Student: How does a binder grip a site where a few greasy side chains lie among charged ones?

Tutor: It has to cover the hydrocarbon without stranding a charge away from water or a partner. Our target is an adenylate cyclase from Methanomicrobia, and the site combines leucine and isoleucine with glutamate, arginine and lysine, mostly on helices and loops. All structures and binding effects here are computed, and none is measured.

Student: We start from a nanobody, with residues numbered sequentially along each chain rather than by an antibody scheme.

The target: MIEVETKLKIDGIEHIEERVKELIGTYKGEKTEIDLYFDHPNMQILSGGGALRVRDAGGKYRLTYKGPKKDDETTSRDEIEIGIESASEMIKILDELGFYEICEVKKLRKTYLIKDLIIALDTVADLGEFIEVEGKASNDREFEEKKDEIFKLLKKLGLSTDAISQRSYLEMLLD

The starting nanobody: QVQLQESGGGLVQPGGSLRLSCAASGTGVRLENMGWYRQAPGKERELVASIFDDGDTNYAESVEGRFTISRDNVKNTLYLQMNSLKPEDTAMYYCRDFNTKSWGQGTQVTVSS

The predicted pose of the binder on its target:
Amino acid sequence: MIEVETKLKIDGIEHIEERVKELIGTYKGEKTEIDLYFDHPNMQILSGGGALRVRDAGGKYRLTYKGPKKDDETTSRDEIEIGIESASEMIKILDELGFYEICEVKKLRKTYLIKDLIIALDTVADLGEFIEVEGKASNDREFEEKKDEIFKLLKKLGLSTDAISQRSYLEMLLD
Amino acid sequence: QVQLQESGGGLVQPGGSLRLSCAASGTGVRLENMGWYRQAPGKERELVASIFDDGDTNYAESVEGRFTISRDNVKNTLYLQMNSLKPEDTAMYYCRDFNTKSWGQGTQVTVSS
């Protein structure tokens, strides 16, 4: 399963949210997400284009590996993700395996669903306001179709595909 | 300024149908991004259907499969076809132009035996 994702810096999250409601977006909630990113001392995961993350999202914990970017126009990546019972114990395991924390990303995320697209409206500590639009694809044909679907939605929200960020929040913060 | 006038409301029995119209007038009328809202007594106004410039339509779960939004850009008219009407559909219905944020005055729909 491929996550097809775009990220854009926005100014005035409230007017974007109004347009999402006009598209009859289903509100899915609001959560604080605290992401701890890990790597080896030689930065082998990041330099290979990947990311390793322990996420706390409202008391639900996940371990995620993200592979290298799949596309020049999106921030899409292959993901391997599992739920875990304890972030603190997972961090200890990663420490014993030689990983260390390289960055923390903290954000307040509001989530909407429009059809099968997930819209995240993010207020990210030290970076500002962003929108992420995400869909899923099972193969390369569906990936291109989902990308087009996402681009059409961005246009309805008044956003330009030229403004799509090629950088993750992790990359922005490490700059 | 875009001016919007709804019509086609009335009294109908459960299971019946009505077609609402929203006539748009004014400078630069385009009917690009439009919605139908309803407001039942004592409740907040809610969006029940929307249509965008590319023809994309969206429906609230409570009306999906029963209501159809459409438009005629030659007549500058937005429509809401309402089928299989239920007592809970009783409300004042308003059209809105999302670009200008204009509202119509509303038309009453009453579903009662």

What happens in the first step, with the swap Asp54→Tyr in the binder's CDR2 loop?

Tutor: It is predicted to bind more weakly than the start. Asp54 forms a salt bridge with the target's Lys156, which neutral tyrosine cannot do. The variant has no reliable pose, so lost charge is only a likely cause.

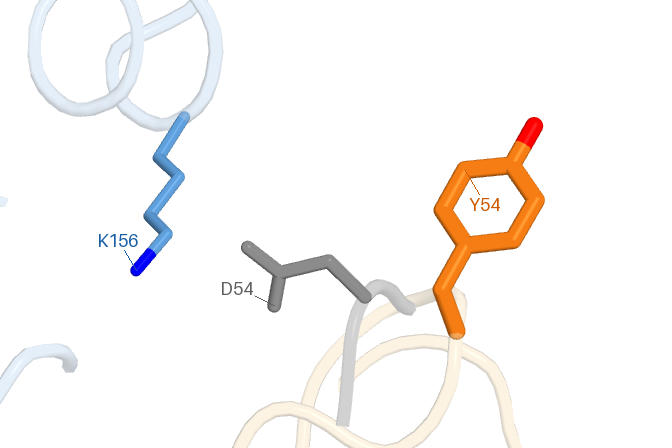
Asp54→Tyr beside the target's Lys156, with the old side chain gray, the new one orange and target residues blue, as in all close-ups. The close-ups each come from a single predicted structure, whose polar contacts are dashed; only those that persist from model to model count as bonds in the text.

Student: What about Phe98→Leu, in CDR3?

Tutor: Predicted binding is much weaker. Phe98 rests against the target's Glu22, whose side chain has a hydrocarbon stretch that a flat ring can cover. Leucine may cover it less well, though its placement is uncertain.

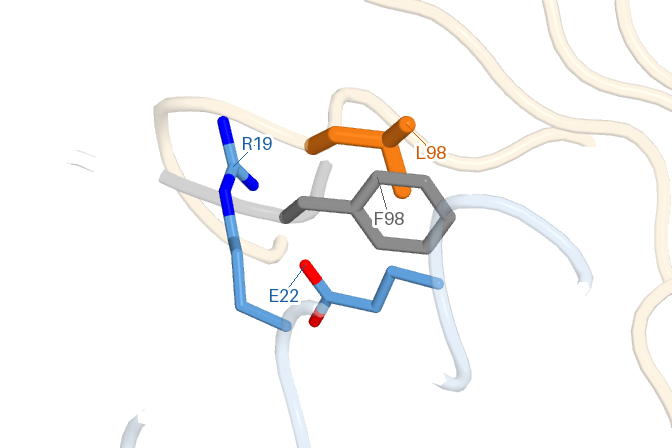
Phe98→Leu with the target's Arg19 and Glu22.

Student: And Asp56→Gly, back in CDR2?

Tutor: That is predicted to bind far more weakly. Asp56 pairs with both Lys115 and Lys156 of the target. Glycine removes the charge and may loosen the loop, and no dependable binding position emerges.

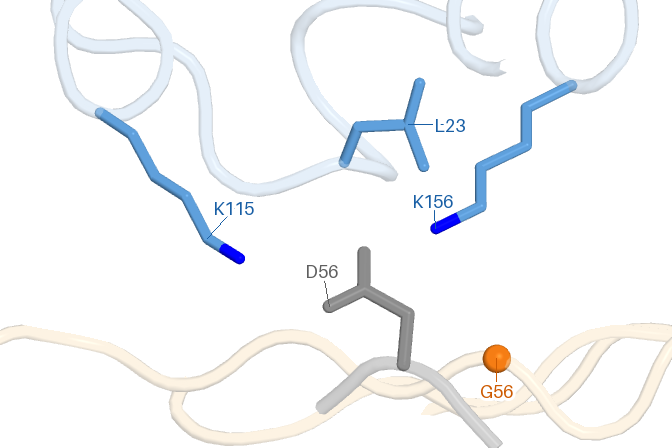
Asp56→Gly with the target's Leu23, Lys115 and Lys156.

Student: How does Ser50→Thr in CDR2 fare?

Tutor: It too is predicted to bind much more weakly. Ser50 hydrogen-bonds to the backbone of the target's Glu22. Threonine keeps a hydroxyl, so its added methyl may crowd that close approach, but the modelled complex is too uncertain to show this.

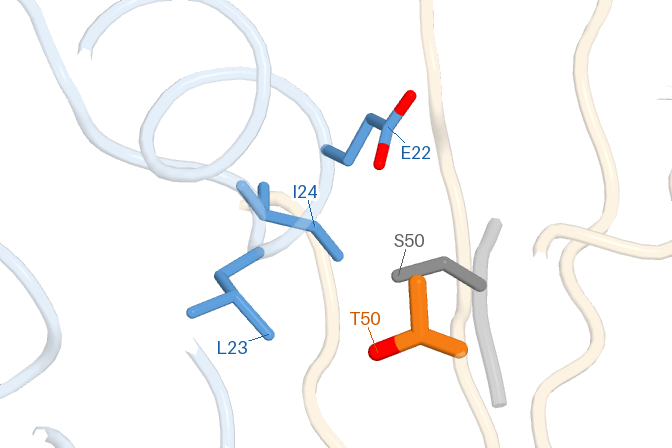
Ser50→Thr with the target's Glu22, Leu23 and Ile24.

Student: And Ser50→Tyr?

Tutor: Again, far weaker binding is predicted, with no trustworthy pose. Tyrosine carries its hydroxyl at the end of a bulky ring, presumably too far out to replace serine's bond to Glu22.

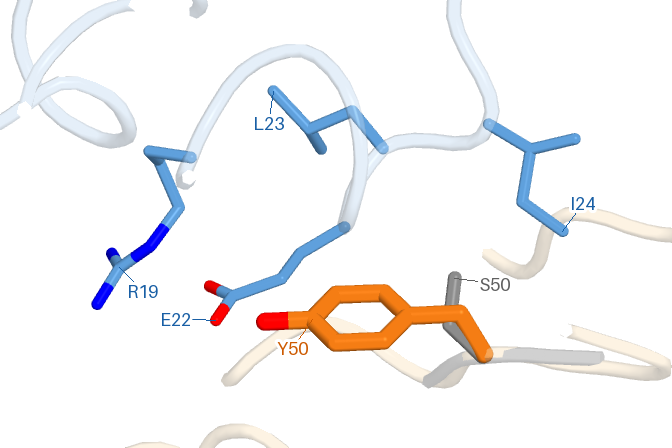
Ser50→Tyr laid onto the earlier design's pose, with the target's Arg19, Glu22, Leu23 and Ile24.

Student: What does Thr57→Ile do, also in CDR2?

Tutor: The variant is predicted to bind much more weakly. Thr57 only grazes the target's Lys115, and the isoleucine version cannot be placed reliably, so the contacts leave this unexplained.

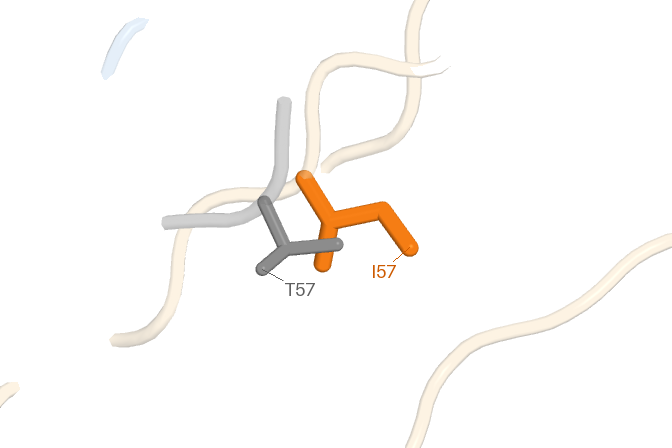
Thr57→Ile, with no target residue near enough to be drawn.

Student: Suppose Asp56→Gly comes with Arg96→Gly in CDR3.

Tutor: Together they are predicted to bind far more weakly, without a settled pose. Asp56's salt bridges go, while Arg96 has just a glancing contact with the target's Glu18 to lose. Asp56→Gly alone already causes a large drop, so we learn little about Arg96.

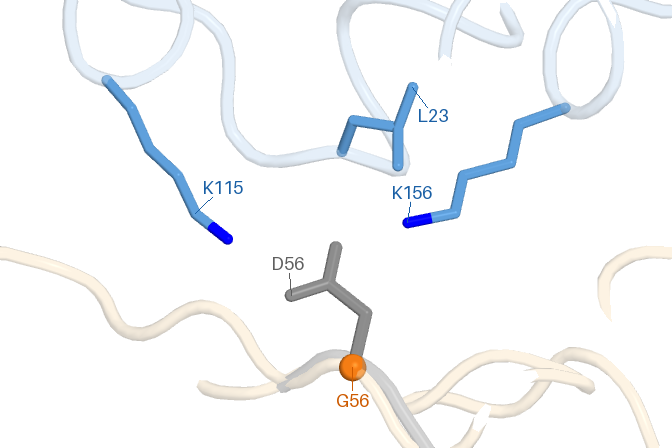
Asp56→Gly laid onto the earlier design's pose, with the target's Leu23, Lys115 and Lys156.

Student: What about Phe52→Trp in CDR2?

Tutor: This is predicted to bind more tightly, and it replaces the start as the running best. Both rings lie against the target's Arg19, Glu22, Leu23 and Lys156. With the partners unchanged, I infer that the broader ring better covers the leucine and the hydrocarbon stems of the charged residues.

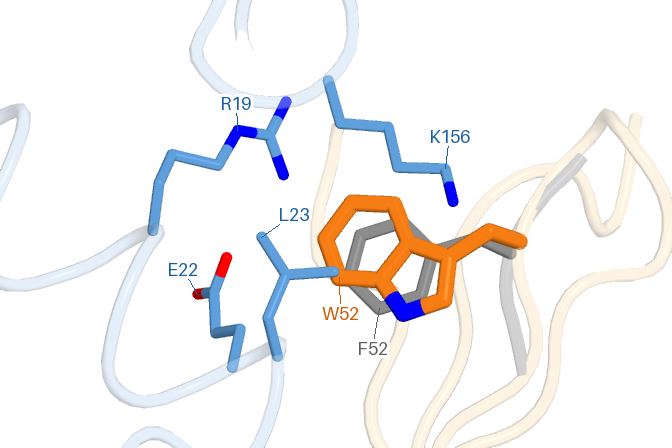
Phe52→Trp with the target's Arg19, Glu22, Leu23 and Lys156.

Student: With Trp52 carried forward, what do Ser50→Val and Asn99→Tyr, in CDR3, do?

Tutor: The pair is predicted to bind much more weakly than the running best. Valine has no hydroxyl for the Glu22 backbone, and tyrosine replaces an amide that hydrogen-bonds to the target's Arg19. Either could matter, and there is no credible pose to consult.

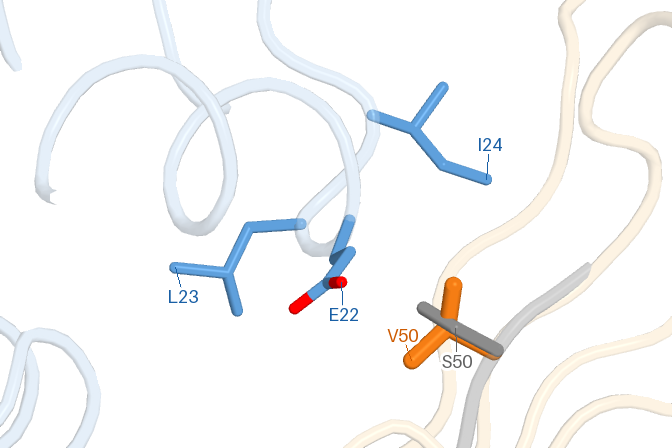
Ser50→Val laid onto the earlier design's pose, with the target's Glu22, Leu23 and Ile24.

Student: And Asn58→Tyr in CDR2, together with Asn99→Asp?

Tutor: Tighter binding is predicted, so both swaps join Trp52 in the running best. Asn58 touches the target's Leu23 and Ile24, while tyrosine also reaches Ile114, Lys115 and Lys156. Asp99 turns the hydrogen bond with Arg19 into a salt bridge, though the binder's Asp56 loses its bridge to Lys115. Wider packing and a matched charge could both help, and neither swap is tested alone.

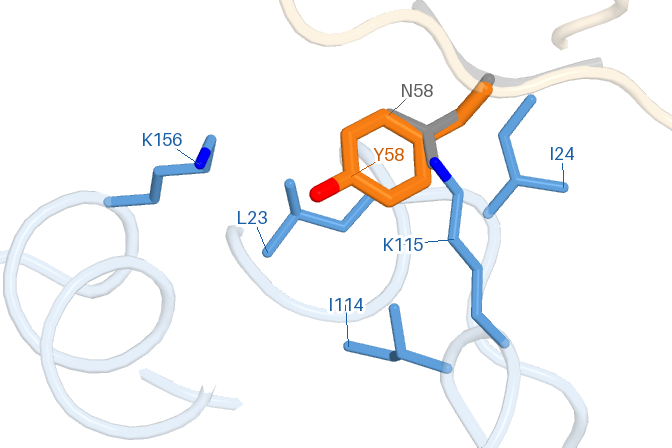
Asn58→Tyr with the target's Leu23, Ile24, Ile114, Lys115 and Lys156.

Student: From there, what about Trp52→Met with Phe98→Leu?

Tutor: That design is predicted to bind more weakly. Met52 keeps the target's Arg19, Leu23 and Lys156 but loses Glu22. Leu98 still touches Glu22, and the binder's Lys101 gains a salt bridge to it. Apparently that does not make up for losing two rings, though their shares cannot be separated.

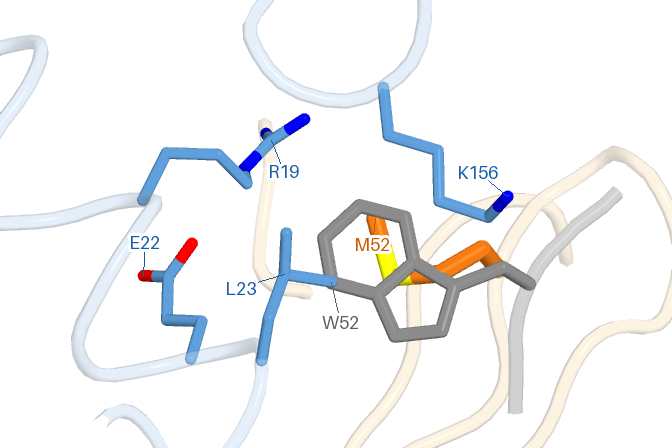
Trp52→Met with the target's Arg19, Glu22, Leu23 and Lys156.

Student: How do Asp54→Glu and Phe98→Tyr fare together?

Tutor: They are predicted to bind far more weakly, and the pose becomes unreliable. Glutamate keeps the charge that pairs with the target's Lys156 but is longer, and tyrosine adds a hydroxyl to the ring against Glu22. One or both contacts may need an exact fit.

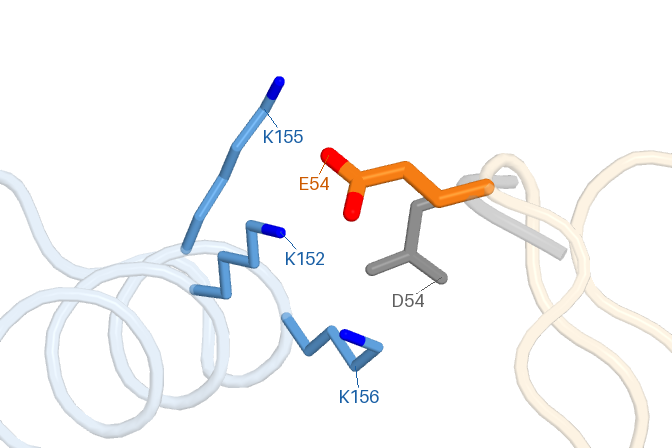
Asp54→Glu with the target's Lys152, Lys155 and Lys156.

Student: What about Asp54→Pro with Lys101→Tyr in CDR3?

Tutor: Predicted binding is much weaker, with no well-defined complex. Proline gives up the Lys156 salt bridge and constrains the backbone, whereas Lys101 merely brushes the target's Glu18. I suspect position 54, but the pair cannot establish that.

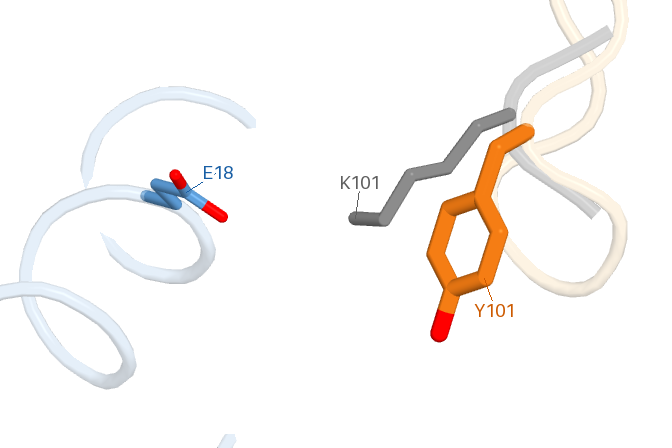
Lys101→Tyr laid onto the earlier design's pose, with the target's Glu18.

Student: And Tyr58→Trp with its CDR2 neighbour Tyr59→Gly?

Tutor: This combination is predicted to bind much more weakly. Trp58 keeps the target's Leu23, Ile24, Ile114 and Lys115 but loses Lys156. Position 59 hardly meets Ile24 either way. The binder's Thr57 also loses a backbone hydrogen bond that it makes to Lys115 in the running best. The larger ring or the flexible glycine may shift this segment.

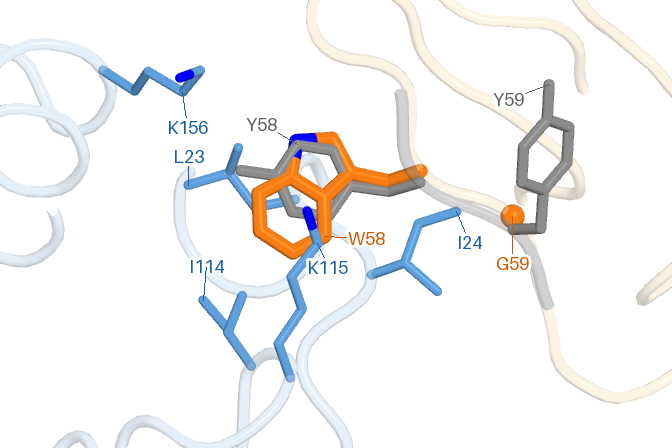
Tyr58→Trp and Tyr59→Gly with the target's Leu23, Ile24, Ile114, Lys115 and Lys156.

Student: What does Thr57→Ala do?

Tutor: It is predicted to bind about as tightly, and the running best keeps threonine. The backbone hydrogen bond to the target's Lys115 fades to a light touch, so that bond seems dispensable. Isoleucine's earlier cost might reflect bulk, although that was in the starting design.

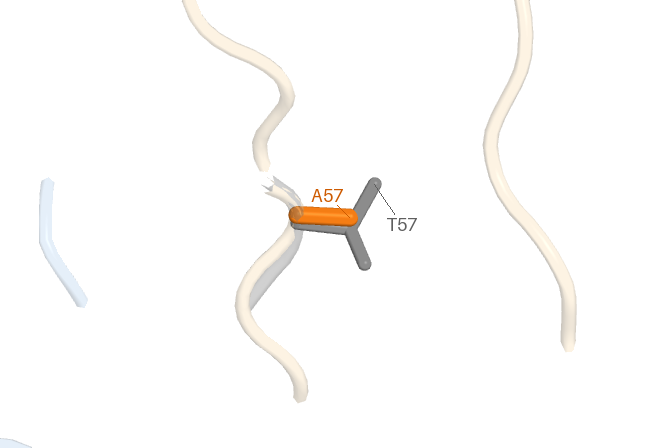
Thr57→Ala, with no target residue close enough to appear.

Student: How about Trp52→Leu?

Tutor: Far weaker binding is predicted. Leucine keeps the target's Leu23 and Lys156 but loses Arg19 and Glu22. Elsewhere in the binder, Tyr58 gains a hydrogen bond to Lys156 and Thr57 loses its bond to Lys115. This single swap suggests that position 52 needs breadth as well as greasiness.

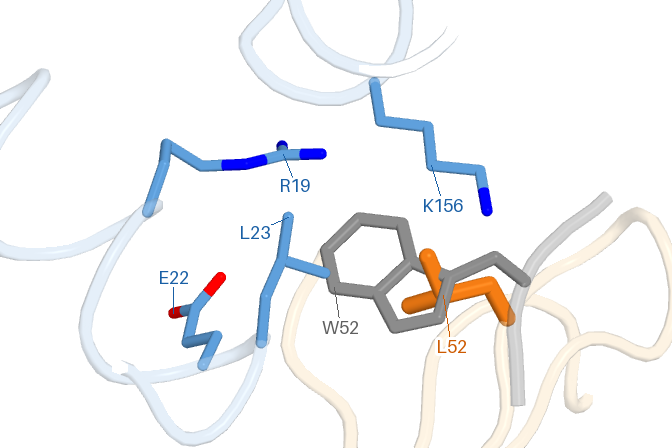
Trp52→Leu with the target's Arg19, Glu22, Leu23 and Lys156.

Student: And Ser50→Leu?

Tutor: It is predicted to bind much more weakly, and no convincing pose is found. Leucine adds bulk and removes the hydroxyl that bonds to the Glu22 backbone. Every replacement tried here is larger than serine, which fits the idea of a cramped spot.

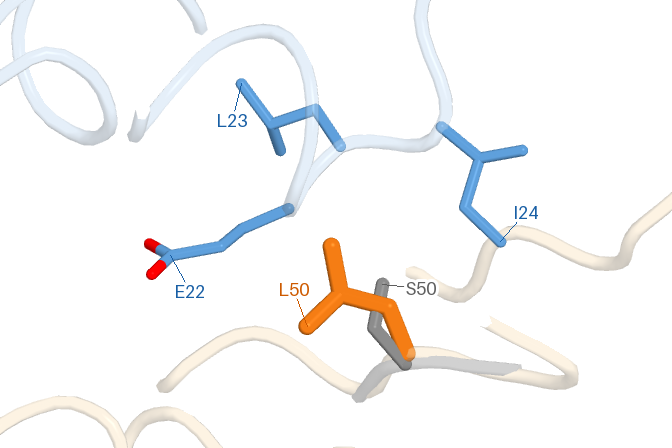
Ser50→Leu laid onto the earlier design's pose, with the target's Glu22, Leu23 and Ile24.

Student: Which design comes out best overall?

Tutor: The one carrying Phe52→Trp, Asn58→Tyr and Asn99→Asp. It is predicted to bind far more tightly than the start, with moderate confidence in the modelled interface.

Its sequence: QVQLQESGGGLVQPGGSLRLSCAASGTGVRLENMGWYRQAPGKERELVASIWDDGDTYYAESVEGRFTISRDNVKNTLYLQMNSLKPEDTAMYYCRDFDTKSWGQGTQVTVSS

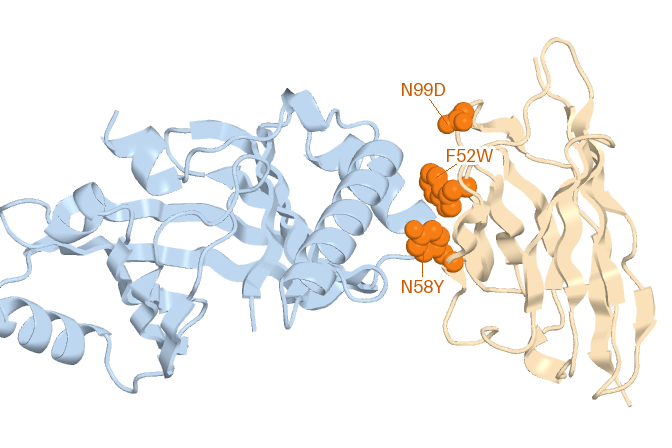
The whole final complex, with the target pale blue, the binder pale orange and the side chains that differ from the start as orange spheres.

Student: So what does this target want from a binder?

Tutor: The predictions favor aromatic rings over its exposed hydrocarbon, with acids facing its positive charges. In the binder, Trp52 spans the target's Arg19, Glu22, Leu23 and Lys156, Tyr58 extends the cover to Ile24, Ile114 and Lys115, and Phe98 lies against Glu22. Framework Leu47 also touches Glu22 and Ile24, but is never varied.

For polar contacts, they favor a small serine at 50 for the Glu22 backbone, aspartates at 54 and 56 for Lys156, and aspartate at 99 for Arg19. The support for Tyr58 and Asp99 is shared, since they arrive together. Position 57 accepts threonine or alanine.

They argue against added bulk at 50 or 57, aliphatic replacements for the rings at 52 and 98, and removing the acids at 54 and 56. Even similar residues call for caution, since a single extra methyl at 50 is predicted to weaken binding greatly.